Interviewer: A lone phenylalanine sits among leucines and arginines at this helical site. The target is sigma-70 region 2 from Micromonosporaceae: MRADAEREYVEYARAGVPRLQRLAYTLCGDAHRASDLVQNTLVKLYTRWHRIRTVEHLDAYVRKMLLRQFLIEQRNPCARIRLSREVSNGG

The starting nanobody, numbered sequentially, is: EVQLVESGGGLVQPGGSLRLSCAASGSISPFYLMAWYRQAPGKGRELVAGIILDGGTRYADSVKGRFTISRDNAKNTLYLQMNSLRPEDTAVYYCAFVDPDRGSDDELVYWGQGTLVTVSS

Backbone model:
Amino acid sequence: MRADAEREYVEYARAGVPRLQRLAYTLCGDAHRASDLVQNTLVKLYTRWHRIRTVEHLDAYVRKMLLRQFLIEQRNPCARIRLSREVSNGG
Amino acid sequence: EVQLVESGGGLVQPGGSLRLSCAASGSISPFYLMAWYRQAPGKGRELVAGIILDGGTRYADSVKGRFTISRDNAKNTLYLQMNSLRPEDTAVYYCAFVDPDRGSDDELVYWGQGTLVTVSS
Repeated sequence: MRADAEREYVEYARAGVPRLQRLAYTLCGDAHRASDLVQNTLVKLYTRWHRIRTVEHLDAYVRKMLLRQFLIEQRNPCARIRLSREVSNGG
Repeated sequence: EVQLVESGGGLVQPGGSLRLSCAASGSISPFYLMAWYRQAPGKGRELVAGIILDGGTRYADSVKGRFTISRDNAKNTLYLQMNSLRPEDTAVYYCAFVDPDRGSDDELVYWGQGTLVTVSS
């Protein structure tokens, strides 16, 4: 990814994180799961940034990415690390 | 202004069935995500099932095979068919509708006020 496109991504992500975190927390009911959901969404956005950065209604597109990610993450594929999460939820 | 109203709750014996409905008023646009949550006394609110506009669905493991989520986009109405009900399904059930196309700081999630489902012999 070119340096100017990467700077654009960072600026977009930083501006959007508070609103994405609020939406994620409303959906998940848990700050740790909400932060994981936002992080996973932003990773997908980064890897697809050159394609996505020019879509019409970018904010709505990114929110839809988060909503799709939310339904996928309801079933935790990493169940083997569930004990460590439960210990750190007080955190 | 959007308002969500749940209906269809009630008292039912174990093994019984109920059909929940949630209708939106004040909006003509379909919502991207519609979902059912439930909250039992003394517990946190948990996702039961969700459905997105293109028909993709997700269910909590505890309800798979027993509950079916569906939506009628023309009526802005969400349904939950609940079969083979168990006492542990007892909760207040809430619908949530999400409109990701809002471009302001306004709340993107609309909640219903809840409908009580009691599964008891």

How should we read what follows?

Designer: Every structure and outcome is computed, so even a believable effect on binding is unmeasured. Initially, the binder's Y32 and L33 in CDR1 lie against the target's L67 and its neighbours, CDR2 covers L71, and CDR3 reaches R63 and K64.

Interviewer: The first trial changes Y to F at position 32 and G to H at position 103, in CDR3.

Designer: The pair comes out ahead in the prediction and becomes the working design. F32 still rests on target K64, L67 and R68 but loses the hydrogen bond to R68, and H103 finds no steady partner. The contacts don't explain the gain.

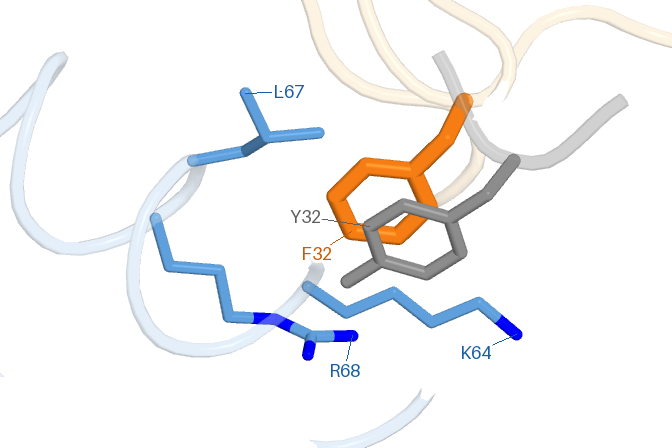
Y to F at position 32 beside K64, L67 and R68, with old side chains gray, new ones orange and target residues blue. In every panel, a dashed line is a polar contact in that particular model; the description keeps to bonds found in a majority of the models.

Interviewer: What about G to P at position 56, in CDR2, and V to M at position 98, in CDR3?

Designer: Predicted affinity is lower, so both are dropped. M98 adds target L27 to valine's contact with L67, while P56 loses glycine's faint touch on L71. Proline's stiffness or methionine's bulk may be responsible.

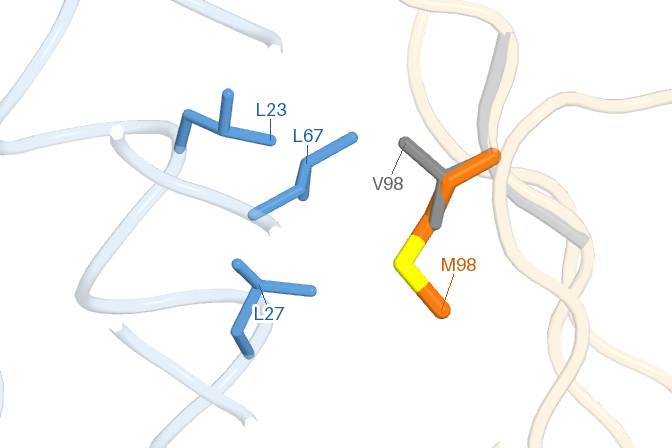
V to M at position 98, with target L23, L27 and L67.

Interviewer: Next, F to Y at position 32 and, in CDR2, I to L at position 52 and R to N at position 58?

Designer: A predicted gain, and the new working design. The pose shifts: Y32 regains its hydrogen bond to target R68, L52 reaches R68 as well as L71, and N58 bonds to L71's backbone. Shedding a positive charge may also suit this arginine-rich surface, though no edit is isolated.

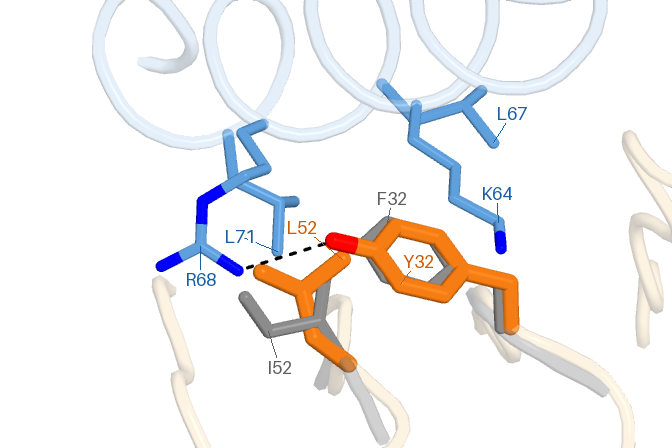
F to Y at position 32 and I to L at position 52, with target K64, L67, R68 and L71.

Interviewer: And D to S at both position 54, in CDR2, and position 105, in CDR3?

Designer: They are predicted to be harmless, without improving on the working design, which stays. The binder gives up D54's salt bridge to target R68, and S105 gains a hydrogen bond to R22, perhaps an even trade.

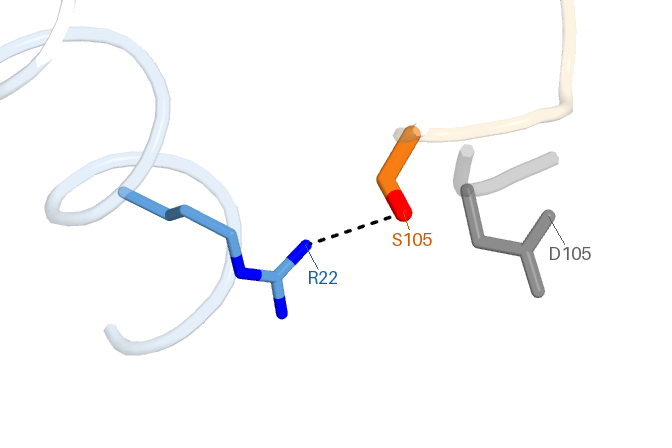
D to S at position 105 near target R22, with the old binder laid onto the new pose.

Interviewer: Suppose we change N to W at position 58, V to E at position 98 and V to N at position 109, in CDR3?

Designer: That is a large predicted loss, and is discarded. No reliable pose emerges. The valines lay against target L67 and T26, where polar replacements may be costly to bury, and tryptophan could crowd L71.

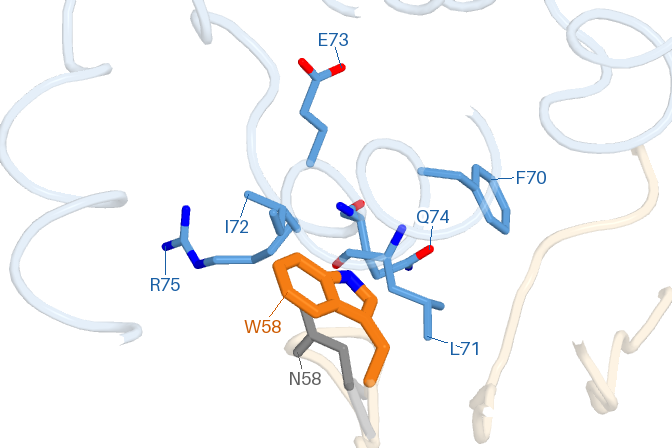
N to W at position 58, laid onto the earlier pose, with target F70 through R75.

Interviewer: Then N to A at position 58, with R to S at position 102 and D to E at position 105 in CDR3?

Designer: This scores above the working design and replaces it. A58 nestles against target L71, Q74 and R75, and neighbouring T57's backbone bonds to R75. S102 keeps the backbone bond to R63 without arginine's charge. The longer E105 reaches R19 and forms a salt bridge with R22. Together these seem to outweigh losing D54's bridge to R68.

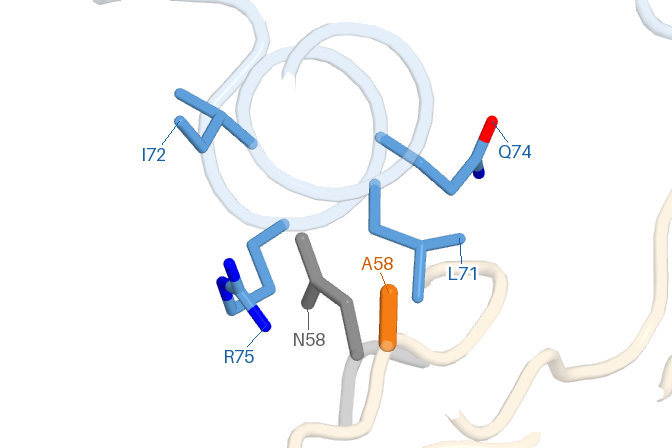
N to A at position 58, with target L71, I72, Q74 and R75.

Interviewer: How about Y to R at position 32, L to D at position 33 and E to D at position 105?

Designer: They come out far behind in the prediction and are dropped. The complex cannot be placed with confidence. Plausibly, R32 is repelled by target K64 and R68, and D33 puts charge against greasy L67, F70 and L71.

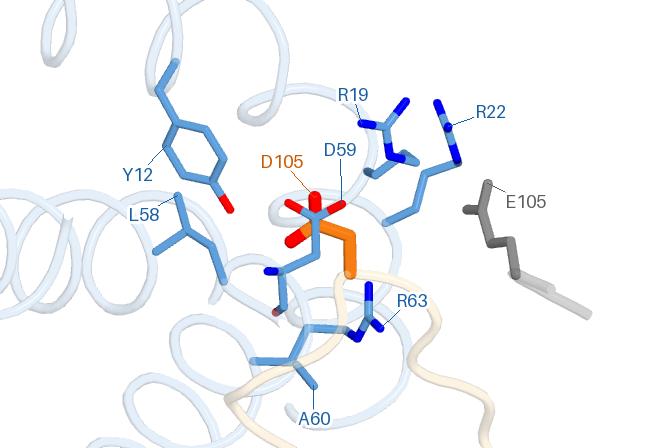
E to D at position 105, laid onto the earlier pose, with target residues including R19, R22 and R63.

Interviewer: G to M at position 56 and S to T at position 102?

Designer: The prediction is about level, so neither is kept. Methionine spreads over target R68, L71, I72 and R75, and D54's bridge returns, but Y32 no longer leans on R68. T102 retains the backbone bond. Added contact need not mean added benefit.

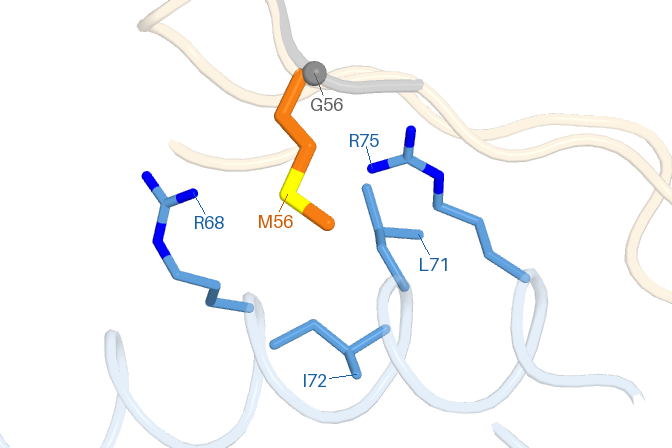
G to M at position 56, with target R68, L71, I72 and R75.

Interviewer: What of L to I at position 33 and E to R at position 105?

Designer: Predicted affinity is much lower, and the working design stands. Isoleucine, branched nearer the backbone, keeps target L67 and L71 but misses F70. R105 loses the hold on R19 and R22, whose charge it now shares. Either could matter.

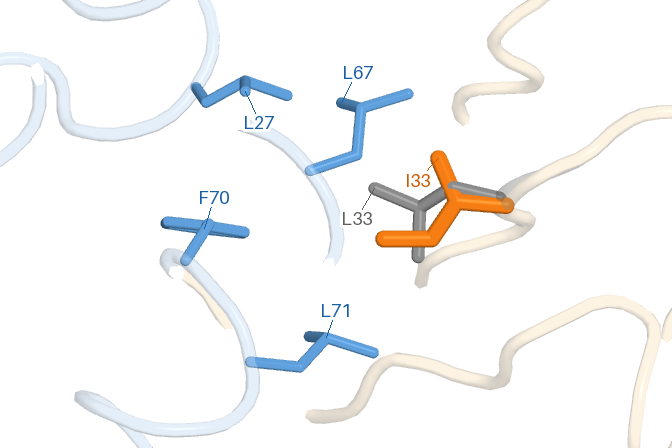
L to I at position 33, with target L27, L67, F70 and L71.

Interviewer: Now I to S at position 51, in CDR2, S to G at position 102 and E to P at position 105.

Designer: These are predicted to be harmless, but are not adopted. Position 51 only grazes target L71 either way, and G102 still bonds to R63. The salt bridges from E105 to R22 and D101 to K64 both vanish, suggesting neither is essential.

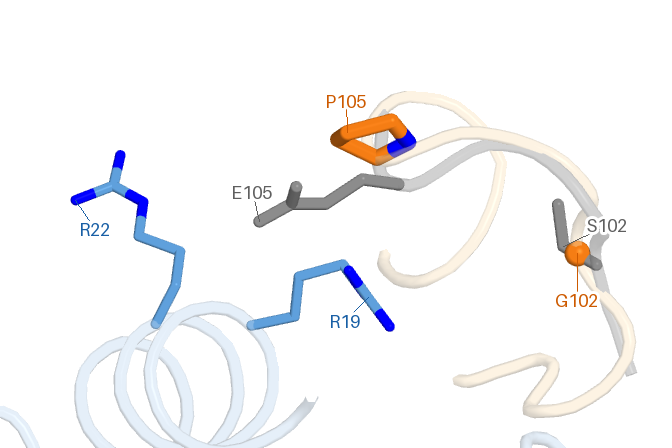
E to P at position 105 and S to G at position 102, with target R19 and R22.

Interviewer: Y to S at position 32, with G to P at position 50 in CDR2?

Designer: That scores below the working design and is set aside. Serine seems too short to replace tyrosine against target K64, L67 and R68. P50 gains contact with F70, L71 and Q74, but binder L33 loses L71.

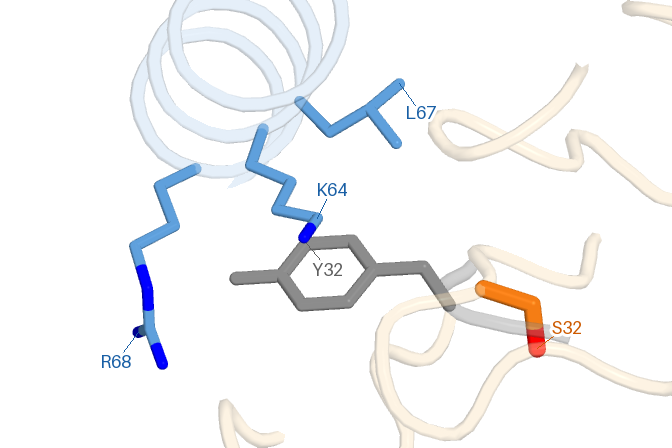
Y to S at position 32, with target K64, L67 and R68.

Interviewer: And G to E at position 56, D to E at position 101 and S to T at position 102?

Designer: Predicted affinity is about the same, so nothing carries forward. E101 preserves the bridge to target K64, and T102 the bond to R63. E56 and D54 both pair with R68, but Y32 stops resting on it, possibly cancelling the benefit.

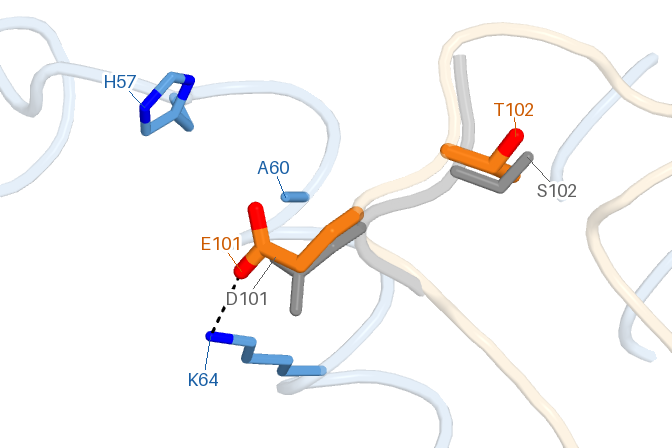
D to E at position 101 and S to T at position 102, with target H57, A60 and K64.

Interviewer: Take Y to E at position 32, T to E at position 57 and P to Y at position 100, in CDR3.

Designer: The set is predicted to be very harmful and is dropped. E32 loses target R68, while E57 keeps its backbone bond to R75. Y100 still bonds to R63 but lacks proline's snug fit against R63, K64 and L67. Binder D101 and S102 lose their partners too, so proline may shape this loop.

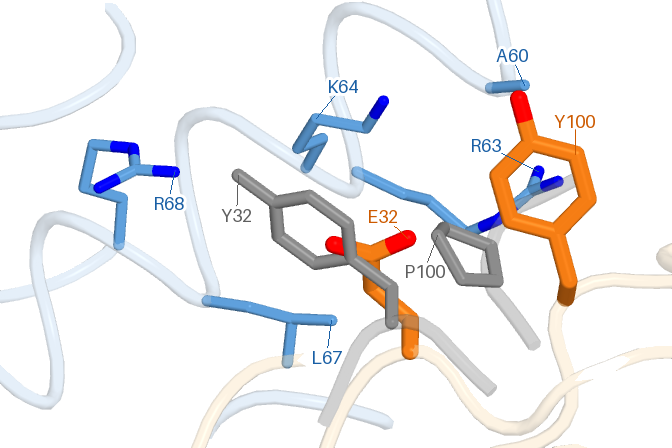
P to Y at position 100 and Y to E at position 32, with target A60, R63, K64, L67 and R68.

Interviewer: L to P at position 33, L to G at position 52 and Y to D at position 59, in CDR2?

Designer: A large predicted loss, so the working design remains. P33 retains only target L67, G52 scarcely reaches L71, and position 59 stays peripheral. Binder L53 moves in as Y32 loses its grip on K64 and L67 and its bond to R68. Stripping both leucines probably undermines the hydrophobic centre.

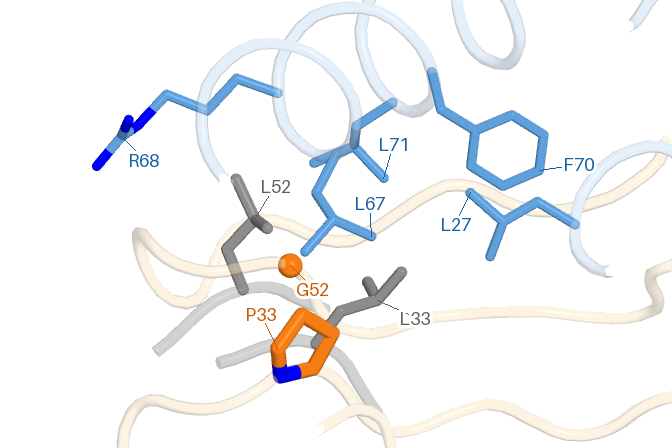
L to P at position 33 and L to G at position 52, with target L27, L67, R68, F70 and L71.

Interviewer: Y to F at position 59 and S to T at position 102?

Designer: They score level in the prediction and are left out. Either ring only brushes target Q74, and the bond from position 102 to R63 uses the backbone, which likely explains the tolerance.

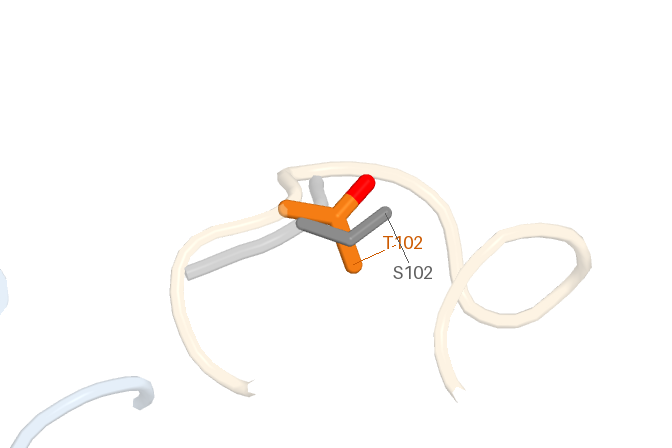
S to T at position 102, with no target residue close enough to draw.

Interviewer: L to E at position 52 and V to I at position 98?

Designer: The pair comes out behind in the prediction and is dropped. Despite its complementary charge, E52 loses target R68 and touches only nonpolar L71. I98 adds L27 to L67, but Y32 also slips from R68.

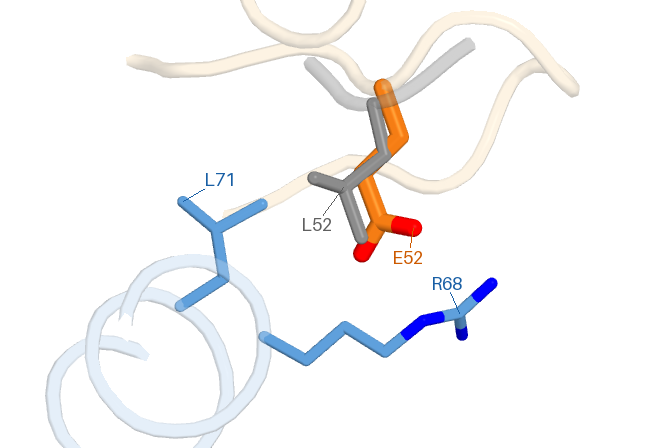
L to E at position 52, with target R68 and L71.

Interviewer: And L to W at position 33, again with V to I at position 98?

Designer: Predicted affinity is lower, and neither edit stays. W33 keeps target L67 and F70 but trades L71 for L27. I98 reaches L23, and Y32 again stops resting on R68. The extra bulk may disturb the fit.

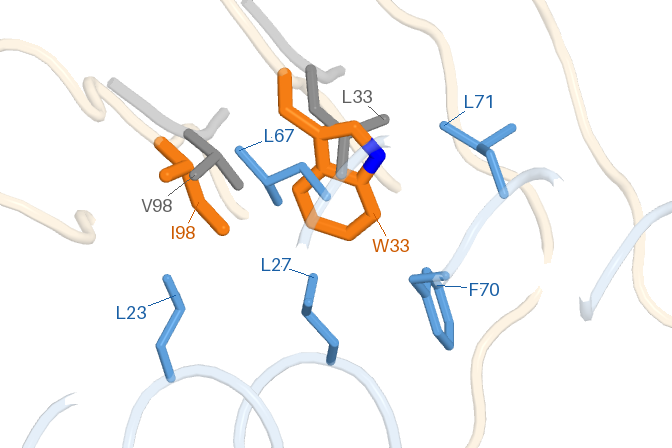
L to W at position 33 and V to I at position 98, with target L23, L27, L67, F70 and L71.

Interviewer: Which design is best overall?

Designer: The sixth trial's, which carries L52, A58, S102, H103 and E105 and scores far above the start, with a confidently predicted interface: EVQLVESGGGLVQPGGSLRLSCAASGSISPFYLMAWYRQAPGKGRELVAGILLDGGTAYADSVKGRFTISRDNAKNTLYLQMNSLRPEDTAVYYCAFVDPDSHSEDELVYWGQGTLVTVSS

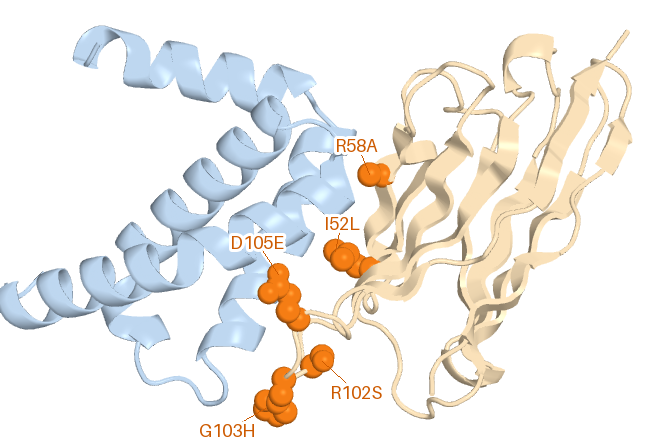
The final complex, target pale blue and binder pale orange, with side chains differing from the start as orange spheres.

Interviewer: So what does this target want?

Designer: The predictions favor a closely fitted hydrophobic centre over target L67, F70 and L71: leucines at binder positions 33 and 52, valine at 98 and proline at 100, with an aromatic ring at 32 against K64 and R68. Framework Y37, L47 and W111 cover target L27, F70 and T26 throughout the starting and final interfaces, though they go untested.

At the rim, they favor a small residue at 58 and tolerate variety at 102. Acids at 101 and 105 suit target K64 and R22 but appear dispensable. Since edits come in groups, these preferences are inferences. The things to avoid are charge or altered bulk in the centre, losing the ring at 32, and positive side chains facing the target's arginines.